Mutations in a helical minibinder against a bacterial VRR-NUC domain-containing protein

The site on this VRR-NUC domain-containing protein poses a problem of mixed chemistry. Aliphatic and aromatic side chains from strands, loops and a helix lie among amides, hydroxyls and lysines, so a binder must cover nonpolar surface while accommodating polar groups. All structures and binding effects here are computed rather than measured, and may be mistaken.

Target sequence: MLESKIEAKVTEYAKKQGLLVYKFTSPNNKGVPDRIFIYKGNVFFIEFKSARGRFSKLQKFTIEQIKNNSIAVYTVRNVQHGIRIIKNYVDREKLY

The first working design is an 81-residue minibinder that meets the site with two helices: SKEEERQEKIKETEKAIRNHERNQRGLERQIEKNDAEVKNPKTSKERRKLLRESSEILESLFDILEKPIEKLEKKLKKLKQ

In silico complex, binder last:
Amino acid sequence: MLESKIEAKVTEYAKKQGLLVYKFTSPNNKGVPDRIFIYKGNVFFIEFKSARGRFSKLQKFTIEQIKNNSIAVYTVRNVQHGIRIIKNYVDREKLY
Amino acid sequence: SKEEERQEKIKETEKAIRNHERNQRGLERQIEKNDAEVKNPKTSKERRKLLRESSEILESLFDILEKPIEKLEKKLKKLKQ
Repeated sequence: MLESKIEAKVTEYAKKQGLLVYKFTSPNNKGVPDRIFIYKGNVFFIEFKSARGRFSKLQKFTIEQIKNNSIAVYTVRNVQHGIRIIKNYVDREKLY
Repeated sequence: SKEEERQEKIKETEKAIRNHERNQRGLERQIEKNDAEVKNPKTSKERRKLLRESSEILESLFDILEKPIEKLEKKLKKLKQ
């Protein structure tokens, strides 16, 4: 499945659950997570990749720096994985 | 009671703001570390470029977090009226 199709389905699910979803836009579009997800004070990033998709050098470097500061960055290669991540955040906030 | 619900929403909103601000401070600290390494004469030209380009991305991420903070601050103001 194409990265864009995976991204669209996961984003649609997230929005239905009440998450804010931002597309990252930068003059340098490489080296960033694709989407920023925000839910009740939680911020996390998802980088969407096809099964064969590869990371650029800048992407790897920047993702490492984000993770080093305790901000979650997920790599998602299929729709079910992305939905599971979002559901974990939604369910966690229901318990509280 | 309705007042208890309002107070819970206030606490939830304040916590969300603090979480986003904590994430912004983390991004700022990483940018500061990048700047320090850029200034190190042992840093290769290639790595210096990566550090600078990554910092631009981190600055953009910092700015993106301002939007949800602004929304939450407006919500908090209304809840406290």

Design 1. Should Pro68→Val be adopted, the target is predicted to be held about equally tightly. Pro68, in binder helix 2, rests on target Ile38, and valine reaches target Tyr22 as well. Meanwhile, binder residues 23, 27 and 61 each lose a contact, which may offset the gain. Proline stays.

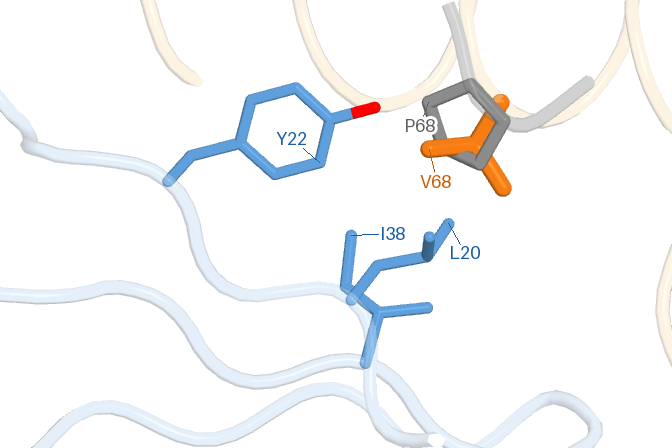
Pro68→Val beside target Leu20, Tyr22 and Ile38, with the old side chain gray, the new one orange and target residues blue. The close-ups each come from a single predicted structure, whose polar contacts are dashed; a bond that most other predictions lack is treated as absent in the text.

Design 2. The Asn34→Glu variant's modelled binding underperforms the working design. Asn34, in binder helix 1, hydrogen-bonds to target Gln65, which glutamate scarcely reaches. Binder Gln30 also shifts its hydrogen bond from target Asn69 to Gln65. A longer, charged side chain that cannot donate a hydrogen bond probably suits this cluster of amides less well. Asparagine is retained.

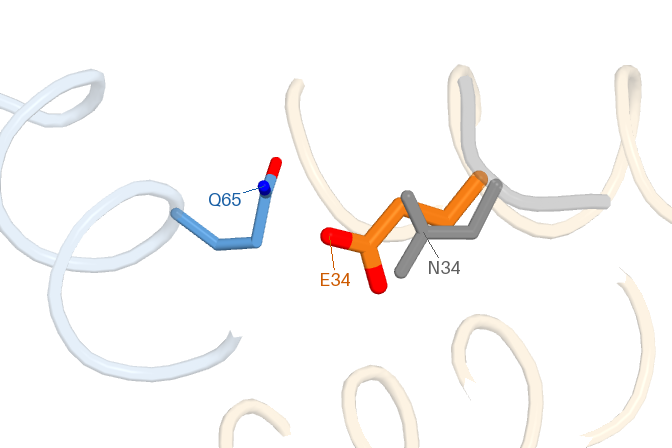
Asn34→Glu with target Gln65.

Design 3. Computationally, the binder carrying Ser60→Thr binds comparably to the working design. Both small hydroxyl residues lie against target Phe24 from helix 2, so the added methyl appears to offer little. Salt bridges from binder Glu12 and Glu46 to target Lys40 and Lys57 disappear without evident cost. The mutation is not kept.

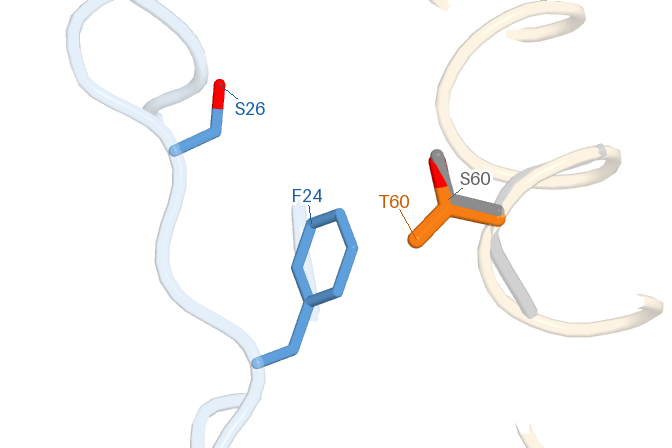
Ser60→Thr near target Phe24 and Ser26.

Design 4. When Ile64→Gln is introduced, predicted binding improves. From helix 2, isoleucine covers target Tyr22, Phe24 and Ile36. Glutamine keeps only Phe24 of these, but meets target Thr25 and hydrogen-bonds to its backbone. In helix 1, Asn19 gains a hydrogen bond to the backbone of target Gly41, while Glu12 loses its salt bridge. Glutamine plausibly suits this loop because its methylenes can lie on the aromatic ring while its amide satisfies the main chain. This becomes the working design.

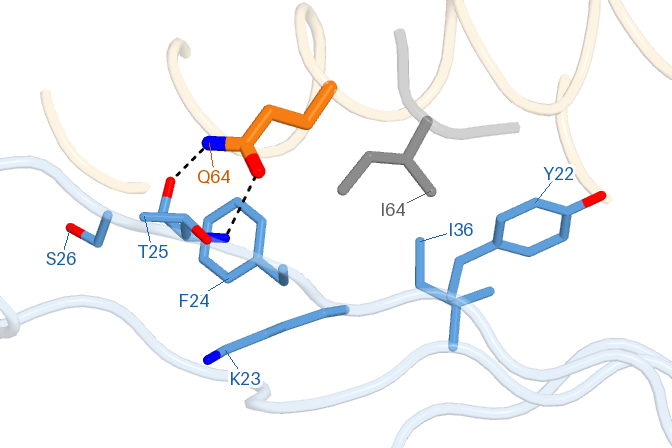
Ile64→Gln among target Tyr22, Phe24, Thr25 and Ile36.

Design 5. Gln30→Ile is expected to leave affinity intact. Gln30, in binder helix 1, lies against target Gln65 and hydrogen-bonds to Asn69. Isoleucine gives up that bond but touches both residues and target Ile66, apparently an even exchange of polar for nonpolar contact. Glutamine remains.

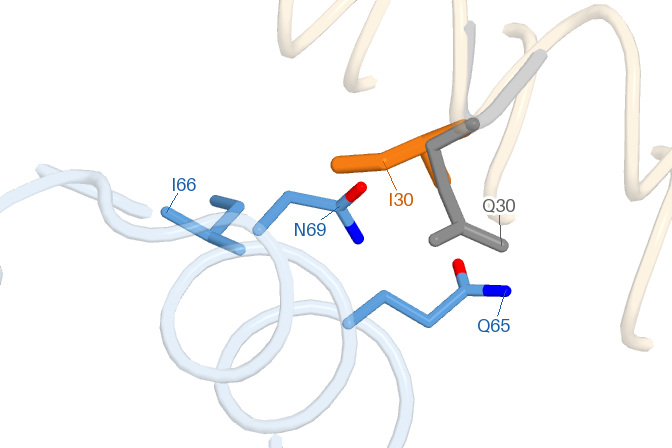
Gln30→Ile facing target Gln65, Ile66 and Asn69.

Design 6. With Lys15→Tyr, the target should be held about as tightly as before, according to the prediction. Either side chain leans from helix 1 onto target Gly41. The ring finds no additional partner on this loop, and the working design is unchanged.

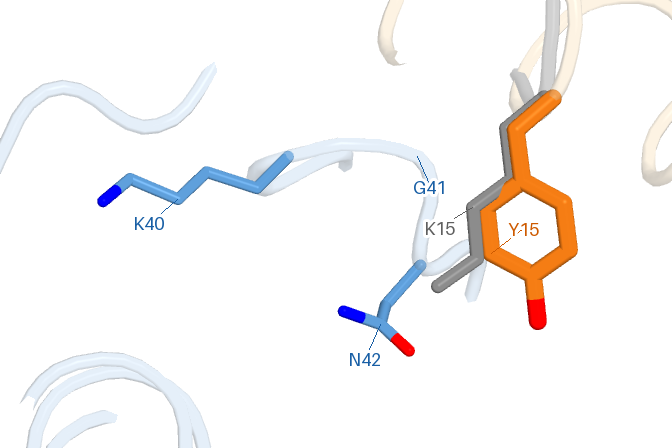
Lys15→Tyr beside target Lys40, Gly41 and Asn42.

Design 7. The Ser54→Met variant falls far below the working design in predicted binding. Ser54, in binder helix 2, sits against target Phe61 and hydrogen-bonds to Thr62 and Gln65. The variant yields no reliable bound structure, so its contacts are unknown. Methionine lacks the hydroxyl and is probably too large where the binder and target helices approach so closely. It is discarded.

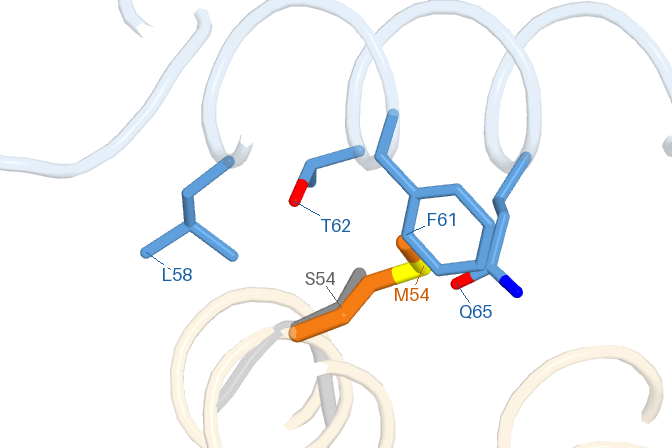
Ser54→Met laid onto the earlier design's pose, with target Leu58, Phe61, Thr62 and Gln65.

Design 8. In the computation, the binder carrying Leu65→Phe binds much like the working design. Leucine, in helix 2, touches target Phe45, and phenylalanine adds target Phe24 and Ile36. This hydrophobic patch seems to have room for a ring, although the contacts do not explain why wider coverage brings no gain. Leucine stays.

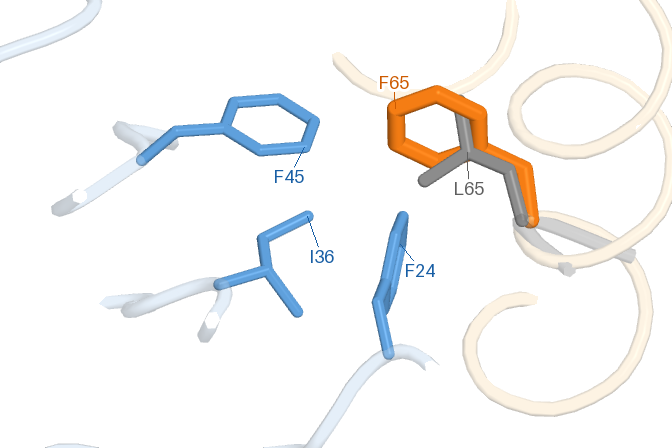
Leu65→Phe against target Phe24, Ile36 and Phe45.

Design 9. On introducing Glu12→Asn/Ser60→Glu, modelled binding declines. In helix 1, residue 12 leaves target Lys40 and only grazes target Leu95. In helix 2, residue 60 moves from target Pro27 to a hydrogen bond with Thr25. Binder Asn19 also loses its bond to the target Gly41 backbone. A looser hold on that loop may be responsible, but the two mutations cannot be separated, and neither is carried forward.

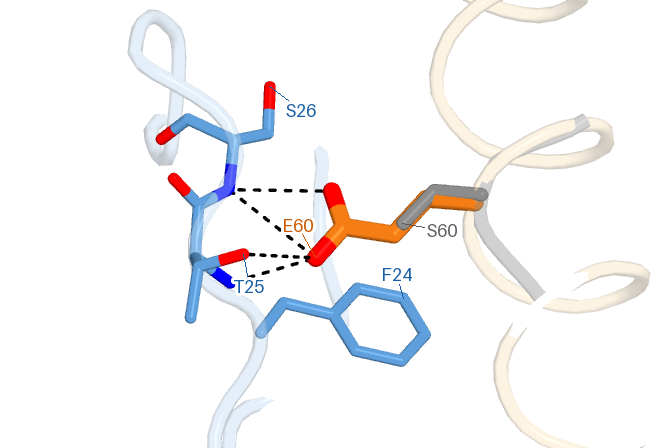
Ser60→Glu near target Phe24, Thr25 and Ser26, with the old binder laid onto the new pose.

Design 10. Leu51→Ala is expected to lower affinity sharply. Leu51, in binder helix 2, covers target Phe61, whereas alanine hardly reaches it. Farther away, helix 1 loses its contact with target Lys40 and its hydrogen bond to Gly41. Uncovering the aromatic ring likely removes a hydrophobic anchor that helps seat the whole binder. Leucine is retained.

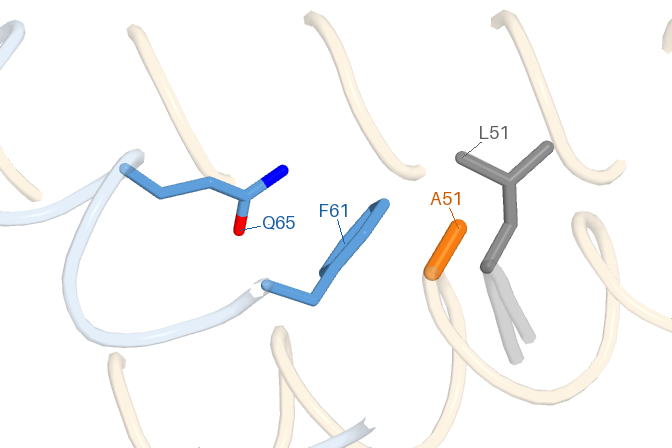
Leu51→Ala with target Phe61 and Gln65.

Design 11. Should Ser60→Gln/Gln64→Ile be adopted, the target is predicted to be held more weakly. Binder residue 60 exchanges target Pro27 for Phe24. Ile64 recovers its original hydrophobic partners, but the backbone hydrogen bonds to target Thr25 and, from binder Asn19, to Gly41 both vanish. This agrees with design 4, although Gln60 may contribute. The pair is set aside.

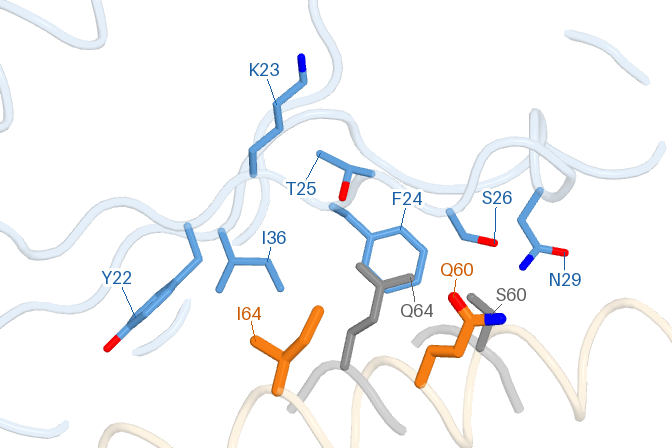
Ser60→Gln/Gln64→Ile near target Tyr22, Phe24, Thr25, Asn29 and Ile36.

Design 12. The Glu46→Asp variant's computed binding parallels the working design. Glu46, in binder helix 2, forms a salt bridge with target Lys57, while the shorter aspartate makes no persistent contact. As in design 3, the ion pair seems dispensable, perhaps because water competes for both charges. Glutamate remains.

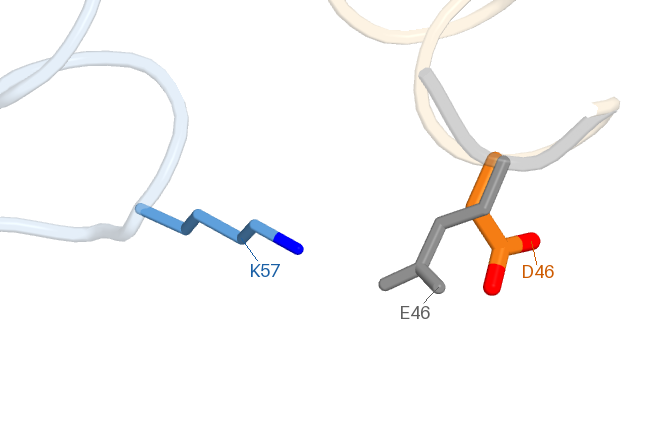
Glu46→Asp with target Lys57.

Design 13. Computationally, the binder carrying Leu61→His binds far less favorably than the working design. Leu61 projects from helix 2 onto target Phe24 and Phe45. No dependable complex emerges with histidine. A likely reason is that burying its polar ring costs hydration that these phenylalanines cannot replace. The mutation is dropped.

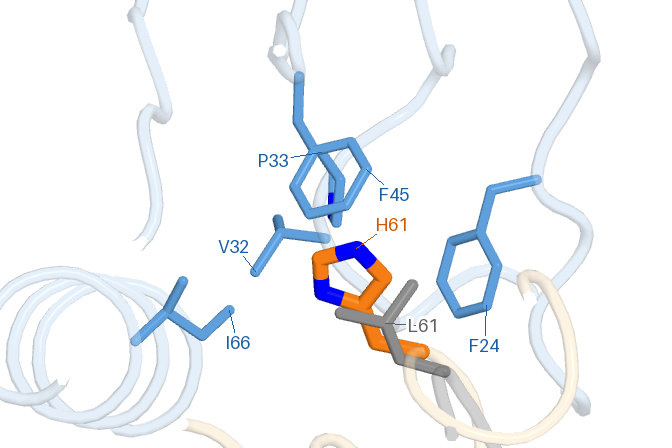
Leu61→His laid onto the earlier design's pose, among target Phe24, Val32, Pro33, Phe45 and Ile66.

Design 14. When Asn23→Ile is introduced, predicted binding strengthens. Asn23, in binder helix 1, touches target Ile71 without a hydrogen bond. Isoleucine extends that contact to Val43 and Phe45 on a target strand, and binder Ile57 and Leu61 both gain target Val32. Replacing an amide with hydrocarbon plausibly suits these nonpolar neighbors. The variant becomes the working design.

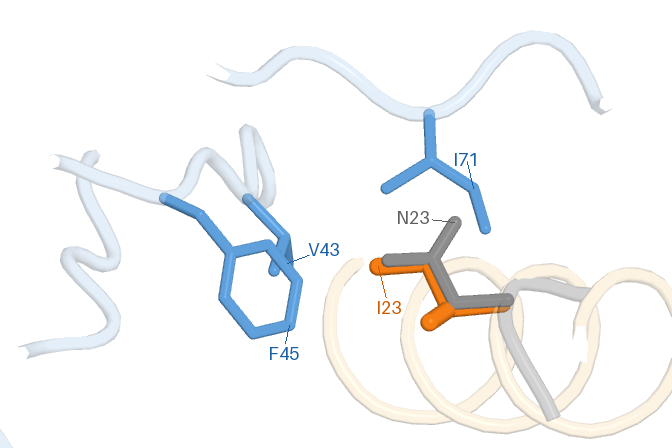
Asn23→Ile against target Val43, Phe45 and Ile71.

Design 15. His20→Ile/Ser60→Glu is expected to raise affinity. In helix 1, residue 20 keeps target Val43 and trades Ile38 for Ile36. In helix 2, residue 60 moves from target Pro27 to Asn29, and Leu65 gains target Phe45. Isoleucine may match the aliphatic strand surface better than histidine does. However, neither mutation is tested alone, and Glu60 also appears in the less favorable design 9, so credit cannot be assigned. Both enter the working design.

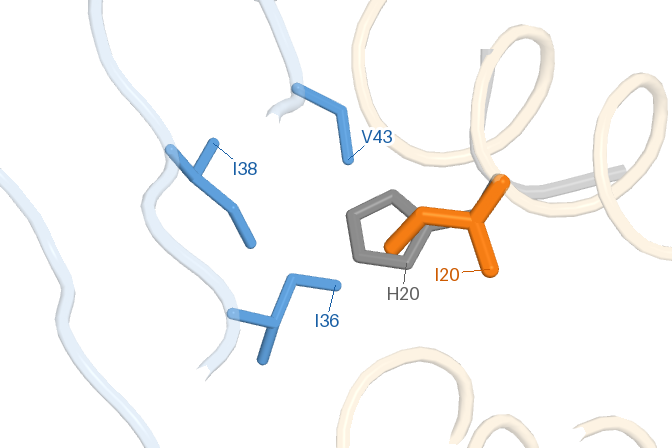
His20→Ile with target Ile36, Ile38 and Val43.

Design 16. With Gln30→Ile/Glu53→Asp, the predicted hold on the target is about equally tight. Binder Ile30 again touches target Gln65 and Asn69 without glutamine's hydrogen bond. In helix 2, Asp53 rests on target Leu58, as glutamate does. Both positions appear tolerant, and neither mutation is kept.

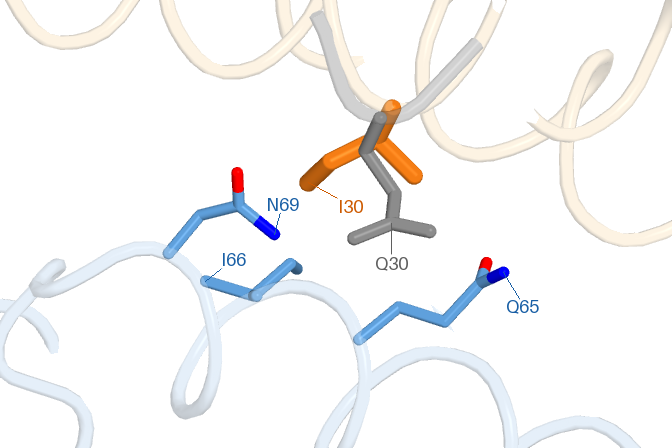
Gln30→Ile beside target Gln65, Ile66 and Asn69.

The best overall is design 15, which carries His20→Ile/Asn23→Ile/Ser60→Glu/Ile64→Gln. It is predicted to bind far better than the starting design, with a confidently modelled interface.

Final sequence: SKEEERQEKIKETEKAIRNIERIQRGLERQIEKNDAEVKNPKTSKERRKLLRESSEILEELFDQLEKPIEKLEKKLKKLKQ

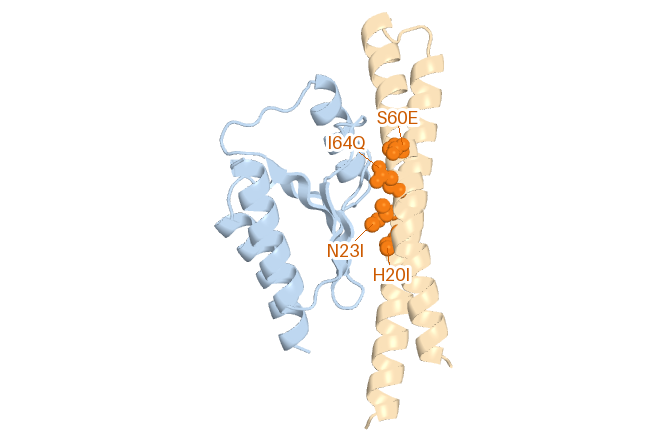
The final complex, with the target pale blue, the binder pale orange and the side chains that differ from the start as orange spheres.

For this target, the predictions favor hydrophobic side chains over the nonpolar surfaces. Binder Leu51 covers target Phe61, Leu61 meets target Phe24, and Ile23 spans target Val43, Phe45 and Ile71. Binder Ile20 adjoins this patch, though it is supported only together with Glu60. The favored polar residues are uncharged and precisely placed: binder Ser54 at target Thr62 and Gln65, Asn34 at target Gln65, and Gln64 at the target Thr25 backbone.

Added nonpolar contact at binder positions 30, 65 and 68 brings no predicted gain, and the salt bridge from position 46 appears optional. The models argue against bulk at binder position 54, truncation at 51, a polar ring at 61 and glutamate at 34.